Redesigning a minibinder for MraZ, step by step

The target is the transcriptional regulator MraZ from Staphylococcus aureus.

Target sequence: MFMGEYDHQLDTKGRMIIPSKFRYDLNERFIITRGLDKCLFGYTLDEWQQIEEKMKTLPMTKKDARKFMRMFFSGAVEVELDKQGRINIPQNLRKYANLTKECTVIGVSNRIEIWDRETWNDFYEESEESFEDIAEDLIDFDF

Starting binder sequence: SKEERIKEIREKMKRALSLQRRIRRVLANKKDLTEEERQEYSDLFDQLLAKYYELAAELIEVANQ

Predicted structure:
Amino acid sequence: MFMGEYDHQLDTKGRMIIPSKFRYDLNERFIITRGLDKCLFGYTLDEWQQIEEKMKTLPMTKKDARKFMRMFFSGAVEVELDKQGRINIPQNLRKYANLTKECTVIGVSNRIEIWDRETWNDFYEESEESFEDIAEDLIDFDF
Amino acid sequence: SKEERIKEIREKMKRALSLQRRIRRVLANKKDLTEEERQEYSDLFDQLLAKYYELAAELIEVANQ
Repeated sequence: MFMGEYDHQLDTKGRMIIPSKFRYDLNERFIITRGLDKCLFGYTLDEWQQIEEKMKTLPMTKKDARKFMRMFFSGAVEVELDKQGRINIPQNLRKYANLTKECTVIGVSNRIEIWDRETWNDFYEESEESFEDIAEDLIDFDF
Repeated sequence: SKEERIKEIREKMKRALSLQRRIRRVLANKKDLTEEERQEYSDLFDQLLAKYYELAAELIEVANQ
């Protein structure tokens, strides 16, 4: 389980330190992909596999499943921690998330998110919402 | 009609995205959630994400008819 917010710098070669508190659970190799709202999502290999398995249980044809896989997995790469605890973030992902020198890595329960610090500060809001508040808007949302 | 179906899909995608953003803010900001509560939010987020991309695939299909 990932929790917390950590500021780290992206170097000119596209490398960034992963917070030490996240490294054990991420292990040496993990997945980064395009996230929502101009960030990157980071998943353990186990969580990535579980996402794929969850997708197989959805009521979708094989054609729709292939389209979803292409759209969801587009830009996903496996990255490896070096001995200094850094990953190399590919240029296309750095451009997608508008990453500059100052980055923020956050834990969001089963994943991490990598943000440009200014983009994160603009997105961030304190939340007073409860589960019941969100569930209320789900009443007529048909999965 | 084709146009009505496209509008319906887009509106549902927008709602799914809005709910996903609200879940992400709760998970990022609220420090007093139990592990069970965090798992419930994470599962709901994953379901909405899958639905969002299912709707995106459907939108492409309808637009090409």

Every gain, loss and tie below, like every structure, is computed rather than measured.

Step 1. Each step alters the template, the best design so far, initially the starting binder. Where do the binder swaps R15→F, E35→L and R38→I belong: stronger, weaker or unchanged?

Result: Predicted weaker. In the template, R15 hydrogen-bonds to the backbone of target D137, while E35 and R38 lie against the target's N-terminus. With all three made hydrophobic, the binder cannot be placed reliably.

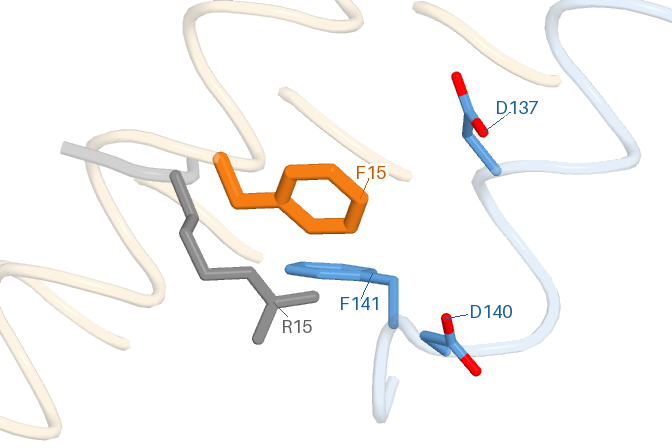
R15→F near target D137, D140 and F141, with the old side chain gray, the new one orange and target residues blue. Here and below, any dashes link polar atoms that lie close in one sampled model; a bond that most other predictions lack is treated as absent in the text.

Step 2. Does A50→D enhance binding?

Result: No, it reduces predicted binding. The alanine sits against target M55 and L58, and the variant has no dependable pose. A charge may be hard to accommodate beside those hydrophobic residues, at least in this template.

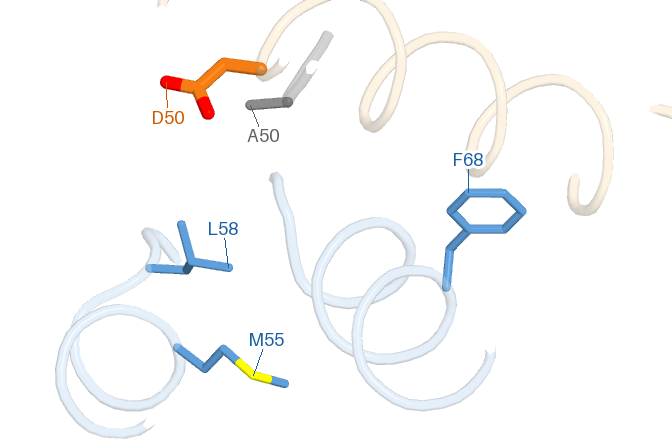
A50→D near target M55, L58 and F68.

Step 3. Do Q20→M, R24→I and R25→F raise, lower or preserve binding?

Result: They probably lower predicted binding. Binder position 20 still touches target L36. Isoleucine 24 finds target W120 and F123, and phenylalanine 25 finds target Y124, but these contacts may not repay the arginines' lost salt bridges to target D37, E113 and E125.

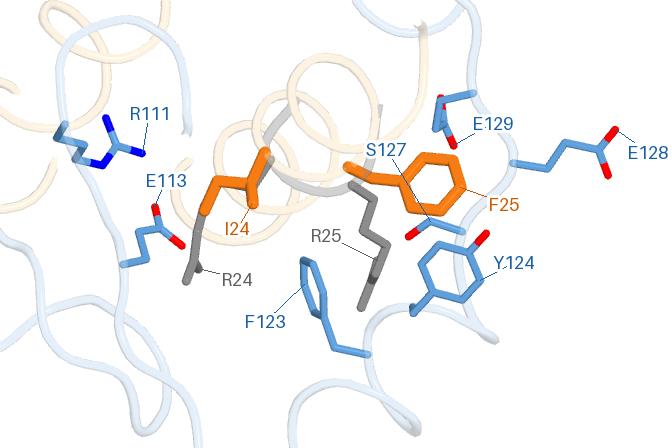
R24→I and R25→F near target E113, F123 and Y124.

Step 4. Does the binder do better with E40→R and A56→S?

Result: No, the prediction is about the same. Neither side chain at binder position 40 engages the target steadily, which may explain why reversing its charge is tolerated. The serine only grazes target M71, where alanine rested.

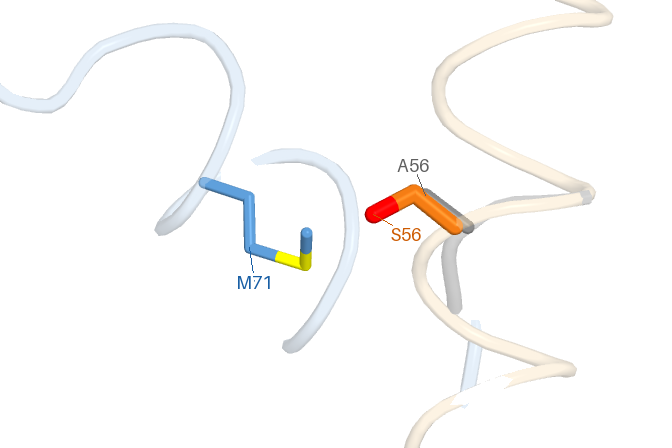
A56→S beside target M71.

Step 5. How does a variant with R21→D, K30→R and D46→N fare against the template?

Result: It is predicted to fare worse, with no trustworthy pose. Binder R21 and D46 form salt bridges with target D37 and K54 respectively. Reversing one charge and neutralizing the other could be costly, though the loop swap at 30 cannot be judged separately.

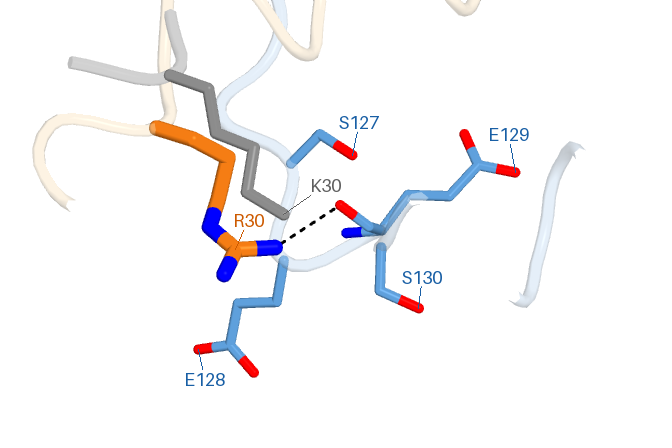
K30→R near target S127, E128, E129 and S130.

Step 6. Stronger, weaker or unchanged: which describes R24→H with K51→I?

Result: Weaker, as modelled, and the placement is uncertain. Histidine is shorter than arginine and mostly neutral, so it is unlikely to keep the salt bridges to target D37 and E113. Branched isoleucine might also fit target F141 and F143 less well than flexible lysine.

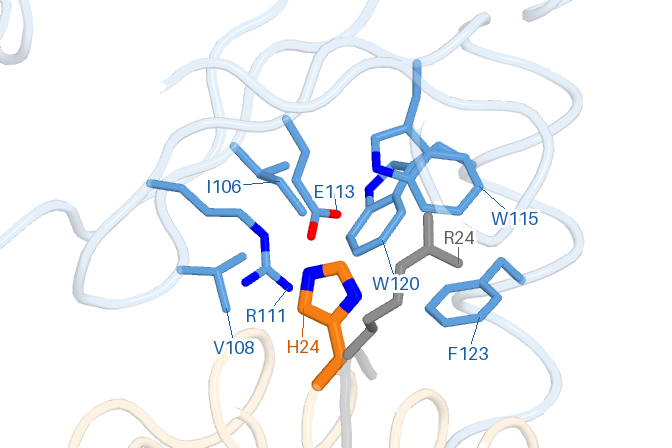
R24→H near target R111, E113, W115 and W120.

Step 7. Does combining I23→W, N29→L and F45→D enhance binding?

Result: No, computed binding drops, and no clear pose emerges. Tryptophan may crowd target I134, leucine cannot copy asparagine's hydrogen bond to target Y124, and aspartate puts a charge where a ring met target L36 and F41. Any could be responsible.

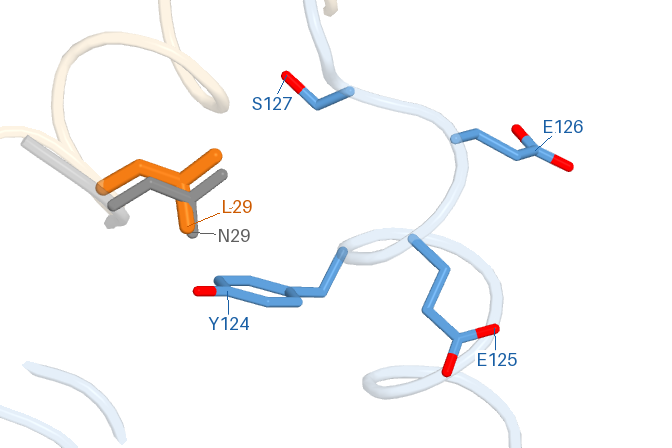
N29→L near target Y124, E125 and E126.

Step 8. Is binding raised, lowered or preserved by A16→M and E61→K?

Result: Preserved, in the prediction, although the pose shifts. Methionine touches target F141 as alanine did. At binder position 61, lysine removes a like-charge pairing with target D64 but also a salt bridge with target K63, changes that may cancel.

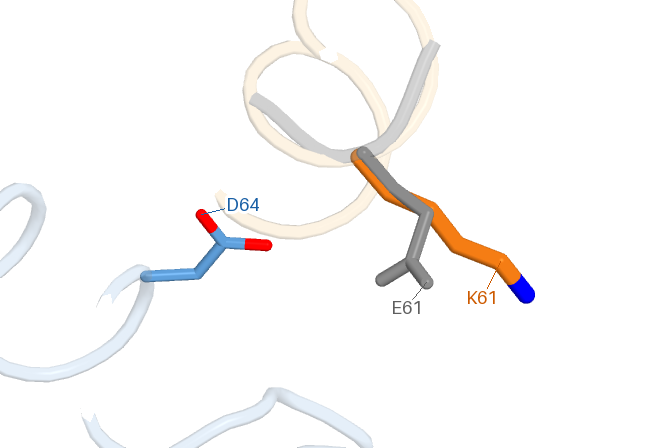
E61→K near target D64, with the old binder laid onto the new pose.

Step 9. Does the binder hold the target better with K51→Y and A56→M?

Result: No, modelled binding is about the same. Tyrosine keeps lysine's contacts with target F141 and F143, suggesting that the charge is dispensable here. Binder position 56 trades target M71 for another hydrophobic partner, F68.

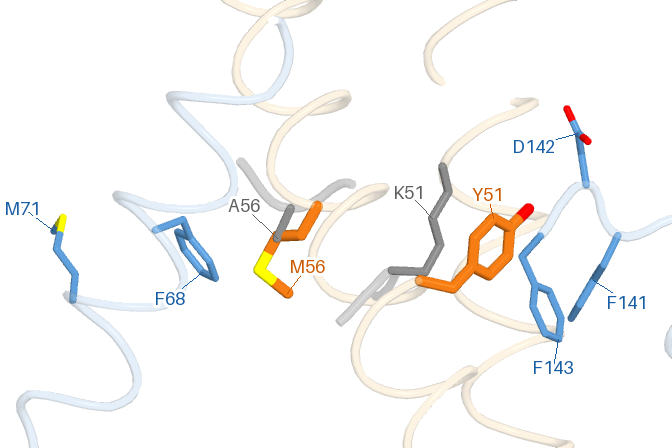
K51→Y and A56→M with target F68, M71, F141 and F143.

Step 10. How do K12→R, V26→W and Y41→M compare with the template?

Result: They are predicted to fare about equally. Arginine retains the hydrogen bond to the backbone of target D142. Tryptophan, unlike the loosely engaged valine, lies against target F131 and I134. So does methionine, but tyrosine's hydrogen bond disappears, as does binder I23's contact with target I134, perhaps offsetting the gains.

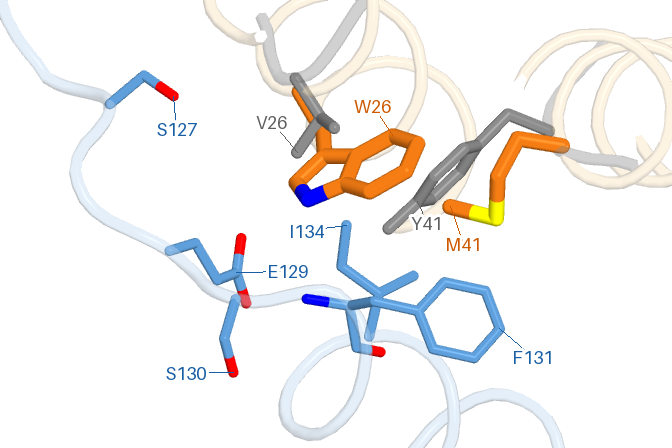
V26→W and Y41→M near target S130, F131 and I134.

Step 11. Which bin fits R22→V: stronger binder, weaker binder or no change?

Result: No predicted change. Valine gives up salt bridges to target E129 and D137 while still touching target E129 and I134. Those bridges apparently add little, or a new one between binder K12 and target D142 compensates.

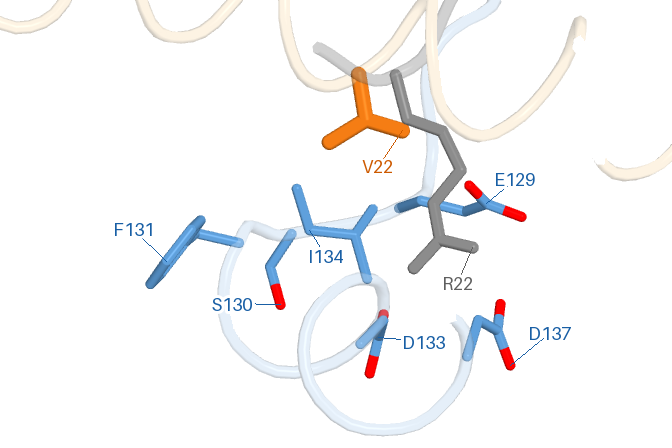
R22→V near target E129, I134 and D137.

Step 12. Does E40→R with Y41→F enhance binding?

Result: Yes, predicted binding improves, and this becomes the template. Unlike the glutamate, R40 leans on target F131 and forms a salt bridge with target E132. Binder F41 loses tyrosine's hydrogen bond but extends its packing from target F131 to S130 and I134. The same arginine found no steady partner in step 4, so the swaps may cooperate.

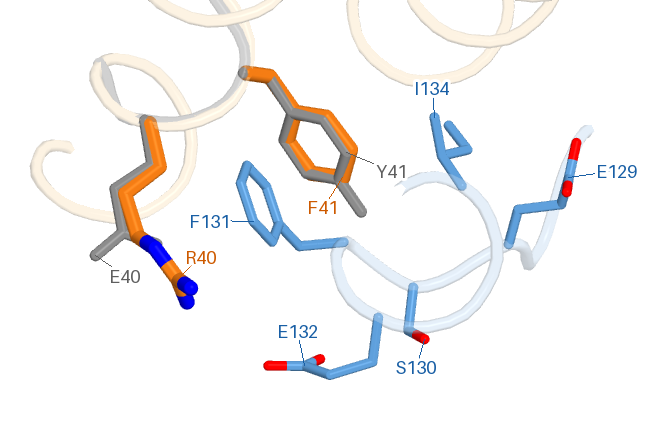
Y41→F and E40→R near target S130, F131, E132 and I134.

Step 13. Do N29→R, Q47→R and Y53→N raise, lower or preserve binding?

Result: They lower predicted binding sharply, leaving no reliable pose. Binder Y53 rests against target F68 and F72, an aromatic patch that small, polar asparagine would probably cover poorly. The arginines may also disturb contacts with target Y124 and F143.

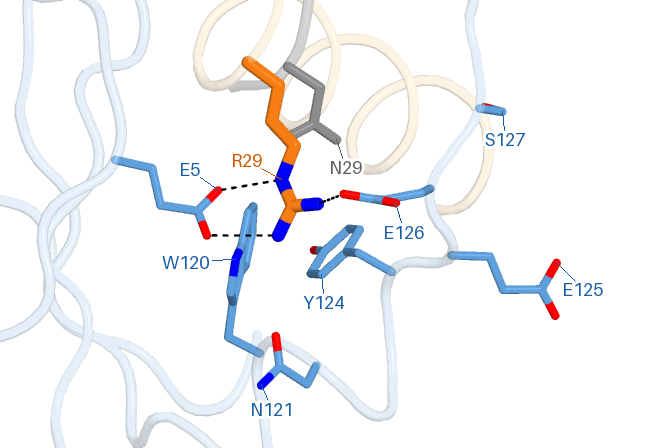
N29→R near target Y124, E125 and E126.

Step 14. Is binding better with Q47→M, A50→M and Y53→W?

Result: No, it is predicted to be worse. Binder position 47 moves from target F143 to L138, M50 meets target K54 and L58, and W53 reaches target I51, M55 and F73 while leaving F72. The pose shifts, suggesting that the combined bulk does not fit the existing arrangement.

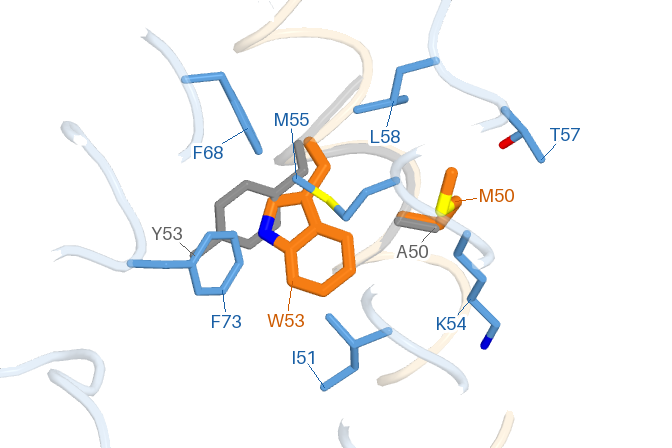
Y53→W and A50→M near target K54, M55, F68 and F73, with the old binder laid onto the new pose.

Step 15. How does R25→M fare against the template?

Result: It fares better in the prediction and is carried forward. Methionine gives up a salt bridge to target E125 and a hydrogen bond to the backbone of target F123, but nestles against target W120, F123 and Y124. This lone swap suggests that these aromatic rings suit a flexible hydrophobic side chain better than a charged one.

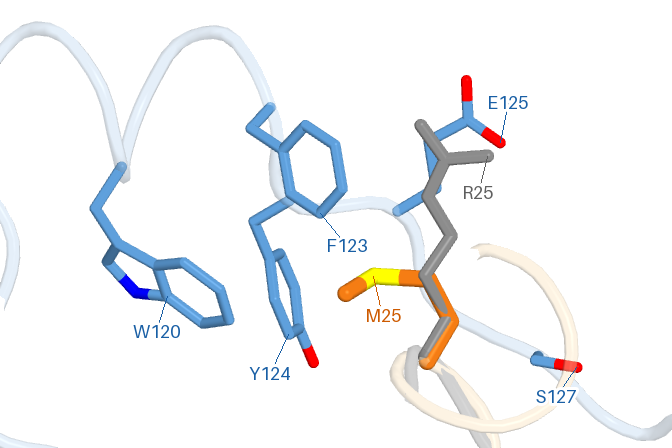
R25→M near target W120, F123, Y124 and E125.

Step 16. Do R15→Q, R40→E and A50→E make the binder stronger, weaker or no different?

Result: Far weaker, as computed. Glutamine still touches target F141 but loses the polar links to target D137 and D140. E40 loses the salt bridge to target E132 and most contact with F131. E50 pairs with target K54 and K62, apparently too little to compensate.

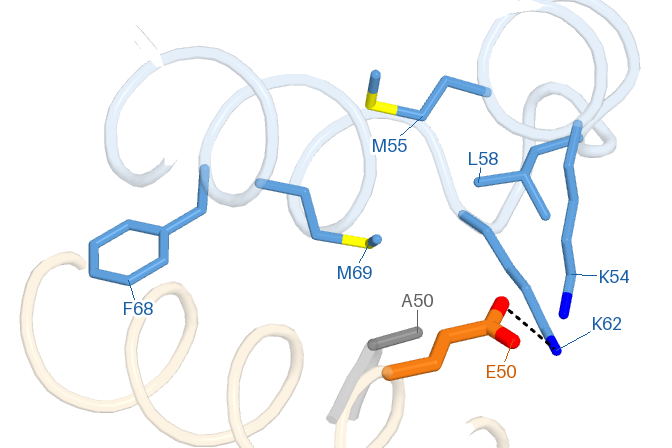
A50→E near target K54, L58, K62 and F68.

Step 17. Does a variant with Q20→H, K30→R and A50→D enhance binding?

Result: Yes, it enhances predicted binding and becomes the template. Binder position 20 exchanges contact with target L36 for a hydrogen bond to target R111. D50 forms a salt bridge with target K54, where alanine had touched target F68. R30 has no steady partner, while binder R24 settles against target I106 and W115. A50→D alone hurt in step 2, so its effect seems to depend on the surrounding sequence, and no single swap earns the credit.

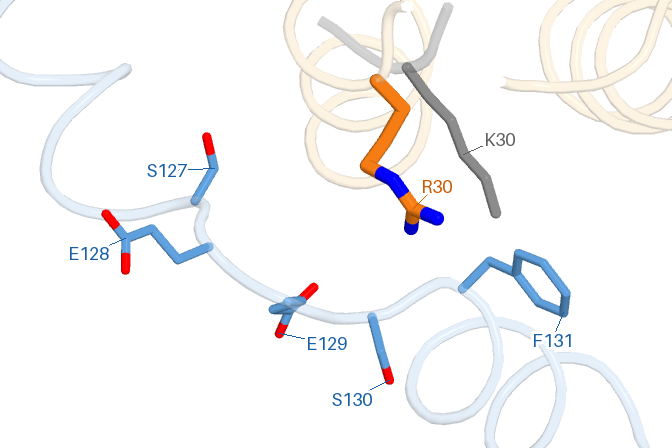
K30→R near target S127, E128, E129 and F131.

The best design overall carries Q20→H, R25→M, K30→R, E40→R, Y41→F and A50→D. It is predicted to bind far better than the start, with a confidently modelled interface.

Final sequence: SKEERIKEIREKMKRALSLHRRIRMVLANRKDLTEEERQRFSDLFDQLLDKYYELAAELIEVANQ

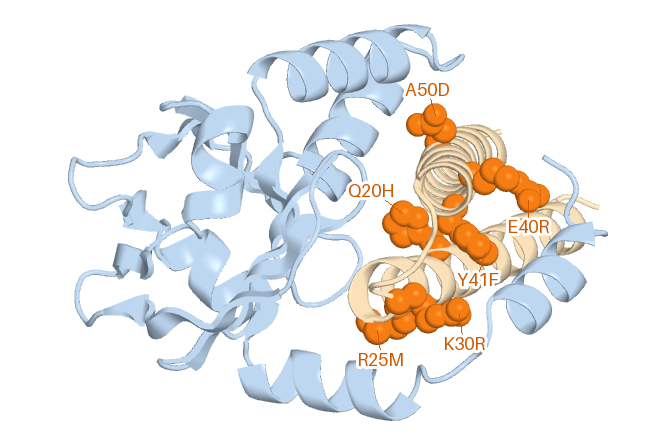
The final complex, with the target pale blue, the binder pale orange and side chains that differ from the start as orange spheres.

On the binder's first helix, the predictions favor keeping arginines at 15, 21 and 24, facing target D140, D37 and E113, although these were only replaced alongside other swaps. Not every salt bridge is needed: binder position 22 accepts valine, and 25 does better with methionine against target W120, F123 and Y124.

On the second helix, the favored designs have aromatic rings at 41, against target F131 and I134, at 45, near target V108, and at 53, against target F68 and F72. Binder position 51 can meet target F141 and F143 with lysine or tyrosine. Binder H20, R40 and D50 are supported only in combination, and R40's contacts do not persist in the final model.

The predictions argue against combinations that put small polar residues at binder positions 45 or 53, enlarge 50 and 53 together, or place an acid opposite target D37.